# Fitting an antibody to RNA polymerase subunit omega

An arginine sits in a loop of our target, offering a positive charge and a long side chain to pack against. The protein is DNA-directed RNA polymerase subunit omega from an unclassified Sulfurovum, possibly just one domain of it, and the binder is an antibody Fv. All structures and effects on binding here are computed by a prediction model, not measured.

Target: MLKTEQLTAMALERVSHDRYLLAKAVGIRAKELADGARPYVKADPKLYKFVDIALAEIAEGKIEIIFER

Starting design: VH: QVQLVQSGGEVKKPGASVKVSCKASGYTFTDYYMSWVRQAPGQGLEWMGWISPDDGTTNYEQKFQGRVTMTTDTSTGTAYMELRSLTSDDTAVYYCARDGEYYSPNGIAYVMDVWGQGTTVTVSS VL: DIQLTQSPDSLAVSLGERATINCKSSQSEGAIKVIPGSLAWYQQKPGQPPKLLIYWVSDRESGVPDRFSGSGSGTDFTLTISSLQAEDVAVYYCQQEYPNSYTFGGGTKVDIK

Structure prediction before any mutation:
């Protein structure tokens, strides 16, 4: 996995730099991973926190975020 | 060769239960989840749930929660799906399918890569 | 929970012509929706179990002819058969996994015109 600062920059691009939307999406996905969801990136949960896995998934486009306003 | 062989077709009365078996061979049984999918005559595919043979963990589709029990026998490499309180709406072909973990440059996909031949369950008065 | 809508429900295509099948994913809950980027396609011939064709949008399973191609992103996905053959008469299903649960589209029946 890339370093957290790189992943954050990539993930912000995916949400048009909406930091609040990104934080909410990461929180939602991290909880799913903590509840046993399988990751879409190659990441050992023993080596990486769920929030970091979720961030990588979003940053790399493995998870899409849809916000209906 | 990876193969899933299911038990034979069954005819049941409303209110009865059915237990379908799925014998796996050609791979390490405990490395893969096993899904069950059904298909009513002329209809699409309906996922029912999966079981992890490694630890017995299950995840059932809400529609079947309370009526379905999925189990495995790791000594024989066999998965079982039992559906209780049958109605005519449960008439379908029932499939077991291995839950494969597929790697792509784009990420990890979880797909049903090997299917059993299907078991026809007919529920009639 | 994810819902997959396929269109059309059925189509008839002349031998050697292009067949195009669409699949759209949606969720029924939440203002913020988190959905997978991956989508799979299955082929089911009469009297047979489904067979995996495409995983992760566009990757072909081993043994699948290259006339089958997948594309799409976000919520909109397409399966294309560039030159329909007689053995391609089947029902085609899209499918997504999320989270730990599977959802199938309603299916698209492809016949020869």
């Amino acid at each position: 996995m890339l370093k957290t600062e790189q992943l954050t920059a990539m993930a912000l691009e995916r949400v048009s730099h909406d930091r609040y939307l990104l934080a909410k999406a990461v929180g939602i996905r991290a909880k799913e991973l903590a509840d046993g969801a399988r990751p879409y990136v190659k990441a050992d949960p023993k080596l990486y926190k769920f929030v970091d896995i979720a961030l990588a998934e979003i940053a790399e486009g493995k998870i899409e975020i849809i916000f209906e306003r | 060769q990876v193969q899933l062989v299911q038990s034979g077709g069954e005819v049941k009365k409303p209110g009865a239960s059915v237990k379908v078996s799925c014998k796996a061979s050609g791979y390490t049984f405990t490395d893969y989840y096993m899904s069950w999918v059904r298909q009513a005559p002329g209809q699409g595919l309906e996922w029912m749930g999966w079981i992890s043979p490694d630890d017995g963990t299950t995840n059932y589709e809400q529609k079947f929660q309370g009526r379905v029990t999925m189990t495995t026998d790791t000594s024989t490499g066999t998965a079982y799906m039992e559906l209780r309180s049958l109605t005519s709406d449960d008439t379908a072909v029932y499939y077991c399918a291995r839950d494969g973990e597929y790697y792509s440059p784009n990420g990890i996909a979880y797909v049903m890569d090997v299917w059993g031949q299907g078991t026809t369950v007919t529920v009639s008065s | 929970d994810i819902q997959l809508t396929q269109s059309p429900d059925s189509l008839a295509v002349s031998l050697g012509e292009r067949a195009t099948i669409n699949c759209k994913s949606s969720q029924s809950e939440g203002a913020i929706k988190v959905i997978p980027g991956s989508l799979a396609w299955y082929q089911q011939k009469p009297g047979q179990p489904p067979k995996l064709l495409i995983y992760w949008v566009s990757d072909r399973e081993s043994g699948v002819p290259d006339r089958f191609s997948g594309s799409g992103s976000g919520t909109d996905f397409t399966l294309t058969i560039s030159s329909l053959q007689a053995e391609d008469v089947a029902v085609y299903y899209c499918q997504q996994e999320y989270p730990n649960s599977y959802t199938f589209g309603g299916g698209t029946k492809v016949d020869i015109k």

H: and L: mark the antibody's heavy and light chains, each numbered sequentially. Target residues have no prefix. Each variant is compared with its parent, the best design so far, and its mutations carry forward only where stated.

## 1. H:Tyr110Asp and L:Ile35Trp

H:Tyr110, in CDR-H3, packs against Arg38 and Tyr40 and hydrogen-bonds to Pro39's backbone. L:Ile35, in CDR-L1, pairs backbones with Glu64 and touches Glu64 and Ile66. Do these mutations reduce affinity?

Result: Yes, predicted affinity falls. The aspartate forms a salt bridge with Arg38 but loses the tyrosine's contacts, probably a poor trade. The tryptophan keeps the backbone bond and Ile66.

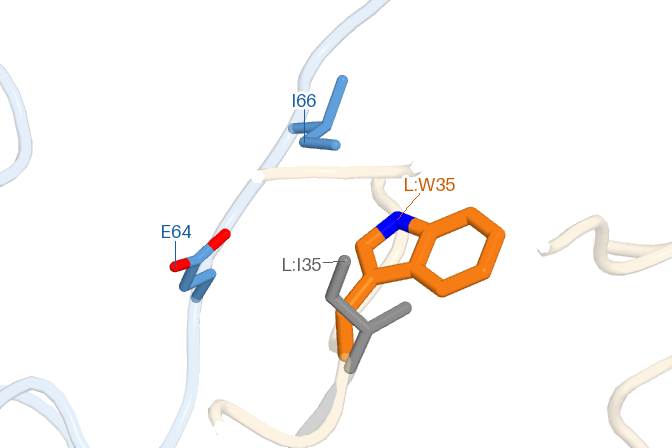
L:Ile35Trp beside Glu64 and Ile66, with the old side chain gray, the new one orange and target residues blue. Dashes in these pictures mark polar contacts in a single prediction; the description keeps to bonds found in a majority of the models.

## 2. H:Tyr110Ser and L:Ala31Ser

H:Tyr110 covers the Arg38 loop, while L:Ala31 in CDR-L1 pairs backbones with Glu68. True or false: this variant would outperform the parent?

Result: False, it is predicted to underperform badly. L:Ser31 keeps its backbone bond, but H:Ser110 only hydrogen-bonds to Arg38, so the missing ring is the likelier cause.

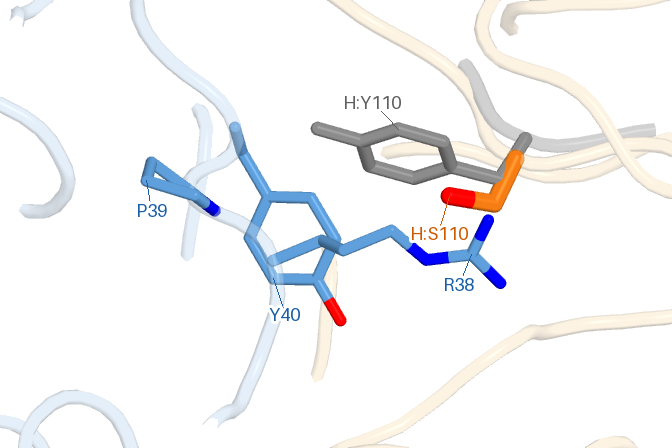
H:Tyr110Ser with Arg38, Pro39 and Tyr40.

## 3. L:Pro99Ala

L:Pro99, in CDR-L3, grazes Arg29, Glu32 and Ala37. Is alanine here deleterious to binding?

Result: No, it is predicted to help, and it carries forward. Alanine also makes only glancing contacts, so these don't explain the gain. Removing proline may let the loop settle more comfortably.

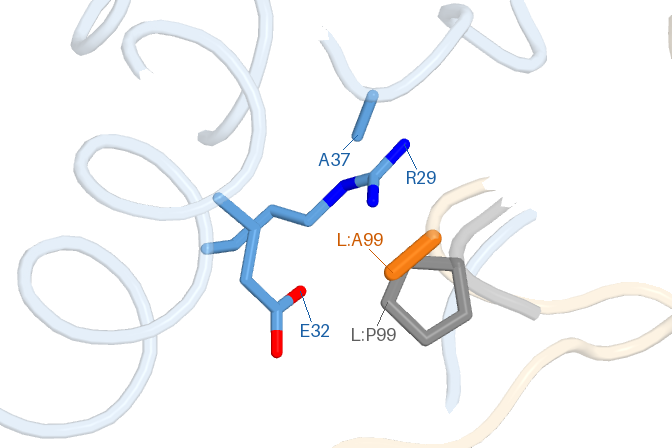
L:Pro99Ala near Arg29, Glu32 and Ala37.

## 4. L:Ile35Ser and L:Glu97Met

L:Ile35 lies against Glu64 and Ile66. L:Glu97, in CDR-L3, forms a salt bridge with Arg38 and hydrogen-bonds to Tyr40. Is this variant likely to gain or lose affinity?

Result: It is predicted to lose a great deal. Serine keeps only the backbone bond, and methionine packs against Tyr40 but cannot pair with Arg38's charge. Either loss could contribute.

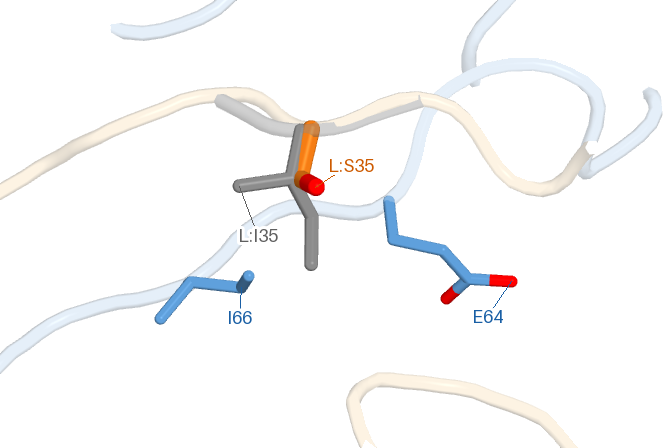
L:Ile35Ser beside Glu64 and Ile66.

## 5. H:Ile108Trp and L:Tyr98Asn

H:Ile108, in CDR-H3, pairs backbones with Tyr40 and touches Tyr40, Val41 and Lys42. L:Tyr98, in CDR-L3, hydrogen-bonds to Glu32 and packs against it and Tyr40. Does the pair reduce affinity?

Result: Yes, modelled affinity drops. Tryptophan loses Val41, and asparagine seems too short to engage Glu32 or Tyr40.

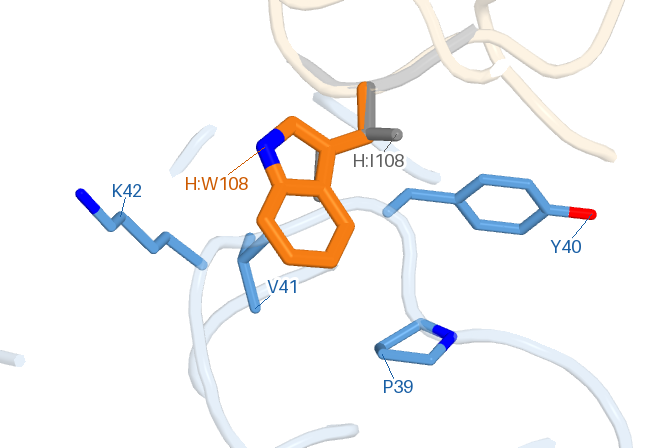
H:Ile108Trp with Pro39, Tyr40, Val41 and Lys42.

## 6. L:Ile35Val and L:Glu97Pro

L:Ile35 contacts Glu64 and Ile66, and L:Glu97 holds Arg38 and Tyr40. True or false: these mutations would beat the parent?

Result: False, binding is predicted to weaken. Valine keeps the backbone bond and Ile66. Proline rests on Tyr40 without the salt bridge or hydrogen bonds, and neighboring L:Tyr98 lets go of Glu32 and Tyr40, suggesting a disturbed loop.

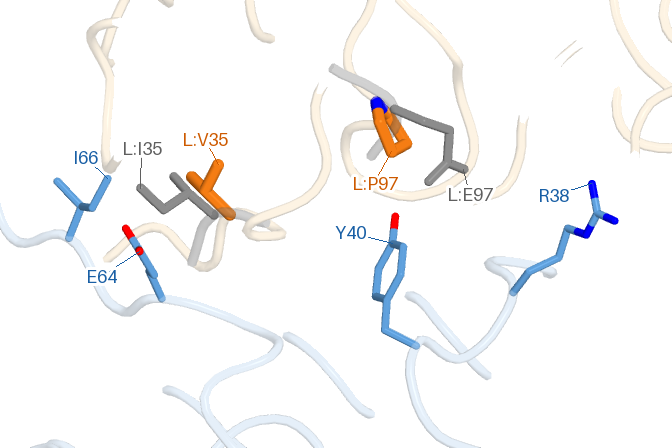
L:Ile35Val and L:Glu97Pro with Arg38, Tyr40, Glu64 and Ile66.

## 7. H:Pro105Thr and L:Tyr98Phe

The backbone of H:Pro105, in CDR-H3, hydrogen-bonds to Lys62, and L:Tyr98 engages Glu32 and Tyr40. Is this pair deleterious?

Result: Yes, according to the prediction. Threonine only brushes Lys62. Phenylalanine still touches Glu32 but has no hydroxyl to bond with it. Either missing bond may matter.

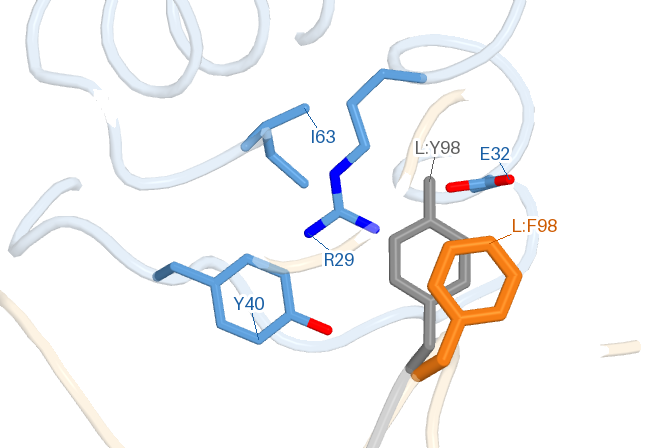
L:Tyr98Phe among Arg29, Glu32, Tyr40 and Ile63.

## 8. H:Tyr33Ser and L:Val34Ile

H:Tyr33, in CDR-H1, leans on Arg38. L:Val34, in CDR-L1, touches Ala25 and Ile28 on a target helix. Should affinity rise or fall?

Result: It is predicted to rise, and both mutations join the parent. Serine makes no lasting contact, while isoleucine reaches Ile28, Arg29, Ile63 and Ile65. Better filling of the greasy space between helix and strand is a plausible reason, though neither mutation is tested alone.

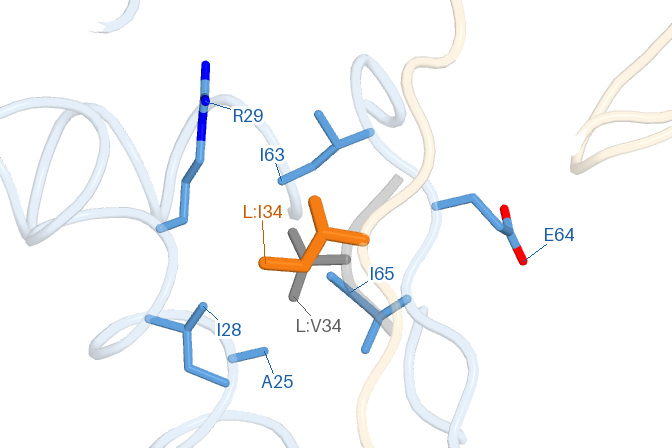
L:Val34Ile among Ala25, Ile28, Arg29, Ile63, Glu64 and Ile65.

## 9. L:Ala31Phe and L:Lys33Val

L:Ala31 touches Phe67 and pairs backbones with Glu68. L:Lys33, also in CDR-L1, pairs backbones with Ile66 and touches Glu68. Does changing both reduce affinity?

Result: No, predicted affinity is about steady, and the parent stays. The Phe67 contact goes, but both backbone bonds survive and may matter more here than the side chains.

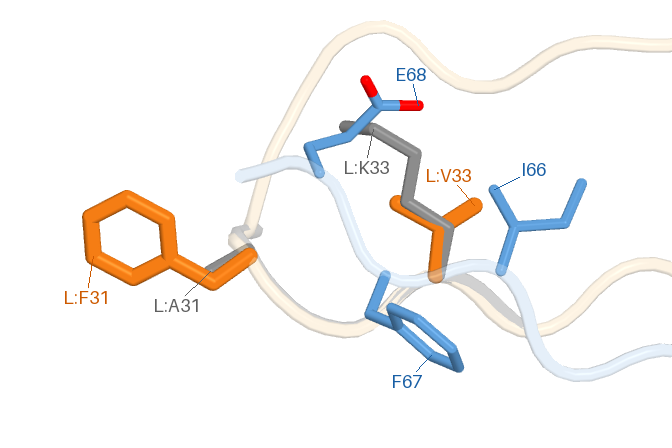
L:Lys33Val and L:Ala31Phe along Ile66, Phe67 and Glu68.

## 10. H:Ile108Leu and L:Ile35Arg

H:Ile108 lies along Tyr40, Val41 and Lys42, while L:Ile35 now makes only its backbone bond to Glu64. True or false: this variant would bind better?

Result: False, it is predicted to bind worse. Leucine loses Lys42, and arginine touches Ile66 without forming a salt bridge. Nearby, L:Ala31 leaves Phe67 and L:Ile32 leaves Ile28, so CDR-L1 may sit less well.

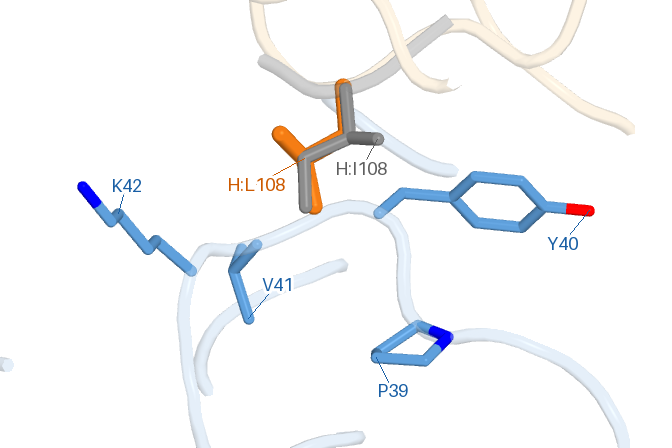
H:Ile108Leu with Pro39, Tyr40, Val41 and Lys42.

## 11. L:Lys33Leu and L:Tyr102Met

L:Lys33 contacts Ile66 and Glu68, and L:Tyr102 in CDR-L3 hydrogen-bonds to Arg38. Are these mutations deleterious?

Result: Yes, computed binding weakens. Leucine keeps the backbone bond and packs against Ile66, while methionine scarcely meets Arg38. Since valine at L:33 appears tolerated, the lost tyrosine bond is the likelier cause.

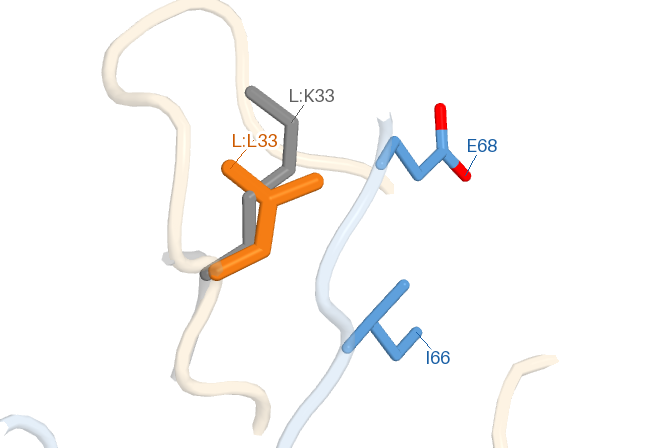
L:Lys33Leu beside Ile66 and Glu68.

## 12. H:Ile108Trp and L:Ile35Arg

H:Ile108 and L:Ile35 pair backbones with Tyr40 and Glu64, respectively, and H:Ile108 also packs along Tyr40 to Lys42. Is affinity likely to improve or decline?

Result: A steep decline is predicted. Tryptophan keeps those contacts and arginine adds Ile66, but CDR-L1 loses its hold on Phe67 and a backbone bond to Glu68. Variant 10 differs only by leucine at H:108 and suffers less, suggesting that the extra bulk fits poorly.

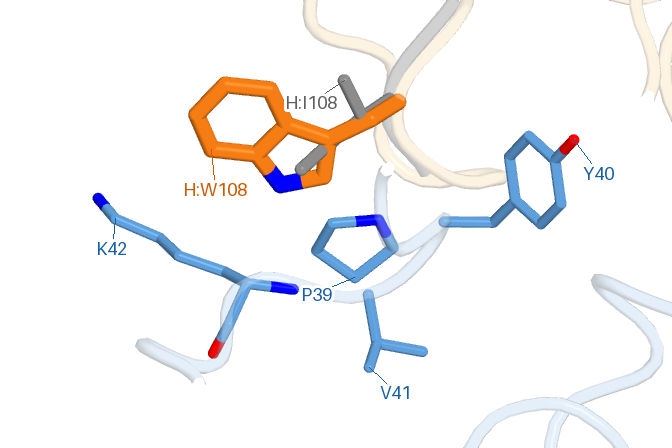
H:Ile108Trp against Pro39, Tyr40, Val41 and Lys42.

## 13. H:Tyr110Ser and L:Ile35Leu

H:Tyr110 packs across Arg38, Pro39 and Tyr40, and L:Ile35 bonds to Glu64's backbone. Does this pair reduce affinity?

Result: Yes, predicted affinity decreases. Leucine preserves the backbone bond. Serine only hydrogen-bonds to Arg38, and H:Ile108 loses its backbone bond to Tyr40, so the ring may help seat CDR-H3.

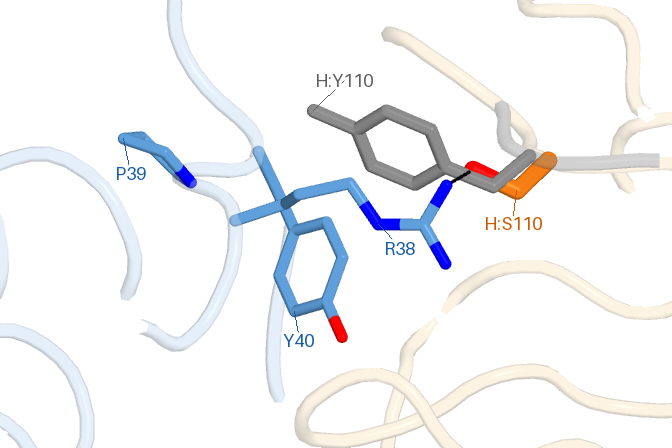
H:Tyr110Ser beside Arg38, Pro39 and Tyr40.

## 14. H:Asn106Tyr and H:Tyr110Trp

H:Asn106, in CDR-H3, hydrogen-bonds through its backbone to Lys62, and H:Tyr110 through its side chain to Pro39's backbone. True or false: this variant would outdo the parent?

Result: False, it is predicted to fall far behind. H:Tyr106 keeps the Lys62 bond. Tryptophan packs against Arg38 and Tyr40 but loses Pro39, and L:Tyr102 releases Arg38. An aromatic ring alone may not be enough at H:110.

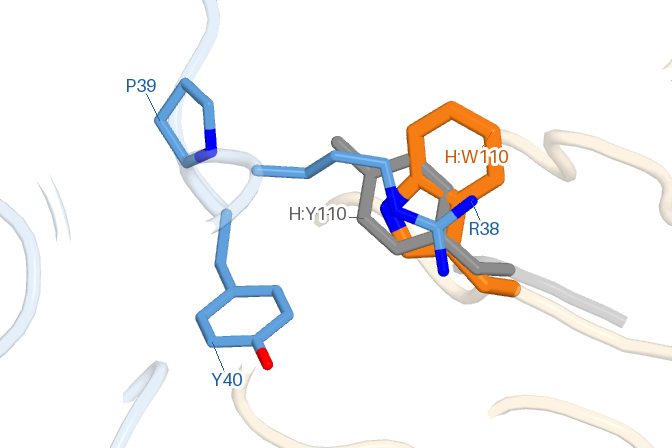
H:Tyr110Trp with Arg38, Pro39 and Tyr40.

## 15. L:Gly37Arg and L:Tyr98Arg

L:Gly37, in CDR-L1, pairs backbones with Lys62, and L:Tyr98 hydrogen-bonds to and packs against Glu32. Are arginines here deleterious?

Result: No, they are predicted to be advantageous, and both carry forward. L:Arg37 keeps the backbone bond, packs along Lys62, Ile63 and Glu64, and forms a salt bridge with Glu64. L:Arg98 forms another with Glu32. Together these probably outweigh L:Arg37's closeness to the like-charged Arg14.

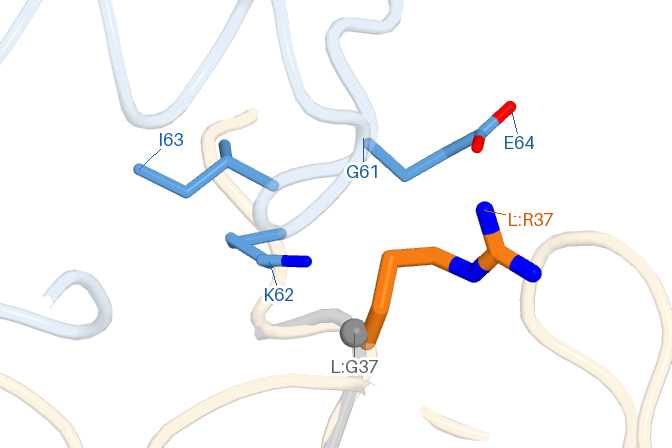
L:Gly37Arg along Gly61, Lys62, Ile63 and Glu64.

## 16. H:Trp50Arg

H:Trp50, in CDR-H2, only skims Arg38. Would arginine gain or lose affinity?

Result: Neither, as predicted affinity roughly holds, so the parent stays. The new positive charge sits near Arg38 with no evident penalty, perhaps because this position is peripheral.

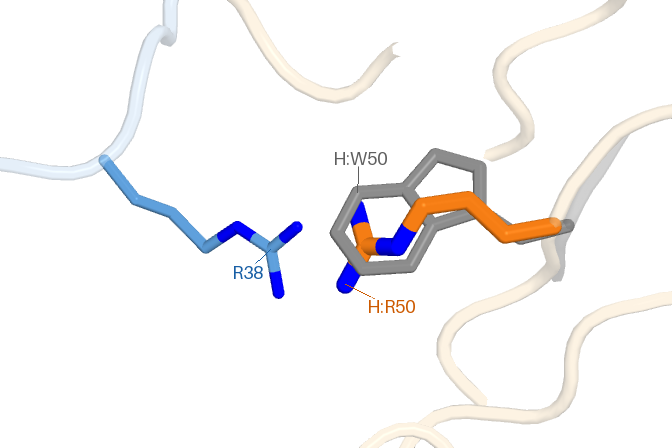
H:Trp50Arg near Arg38.

## What this target wants

The best design is variant 15, carrying H:Tyr33Ser, L:Val34Ile, L:Gly37Arg, L:Tyr98Arg and L:Pro99Ala. Its interface is confidently modelled, and it is predicted to bind far better than the starting design.

Final design: VH: QVQLVQSGGEVKKPGASVKVSCKASGYTFTDYSMSWVRQAPGQGLEWMGWISPDDGTTNYEQKFQGRVTMTTDTSTGTAYMELRSLTSDDTAVYYCARDGEYYSPNGIAYVMDVWGQGTTVTVSS VL: DIQLTQSPDSLAVSLGERATINCKSSQSEGAIKIIPRSLAWYQQKPGQPPKLLIYWVSDRESGVPDRFSGSGSGTDFTLTISSLQAEDVAVYYCQQERANSYTFGGGTKVDIK

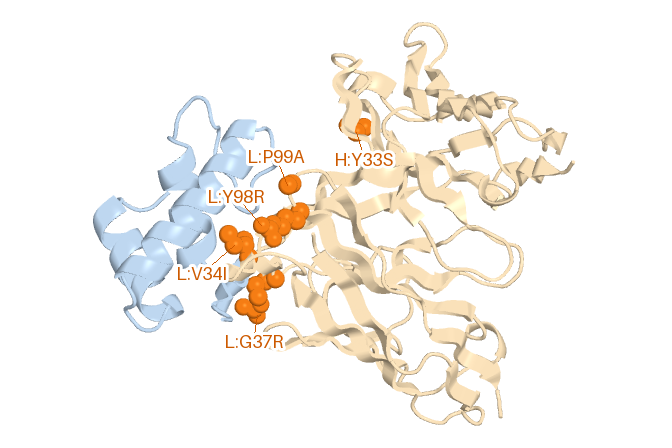
The final complex, with the target pale blue, the binder pale orange and mutated side chains as orange spheres.

Most mutations come in pairs, so preferences at single positions are largely inferred.

Around Arg38 and Tyr40, the predictions favor tyrosine at H:110 for packing and a hydrogen bond to Pro39, isoleucine at H:108, an acid at L:97, and hydrogen-bonding partners at L:100 (asparagine) and L:102 (tyrosine).

Along the target's strand, they favor preserving the backbone bonds from L:31, L:33, L:35 and L:37, with isoleucines at L:32 and L:34 against the hydrophobic patch around Ile28. Arginines at L:37 and L:98 suit Glu64 and Glu32, and alanine does better than proline at L:99.

The predictions argue against replacing H:Tyr110, removing the charge at L:97, enlarging H:108 to tryptophan, or leaving Glu32 without a polar partner. Every variant that changes L:Ile35 also fares worse, though always alongside another mutation.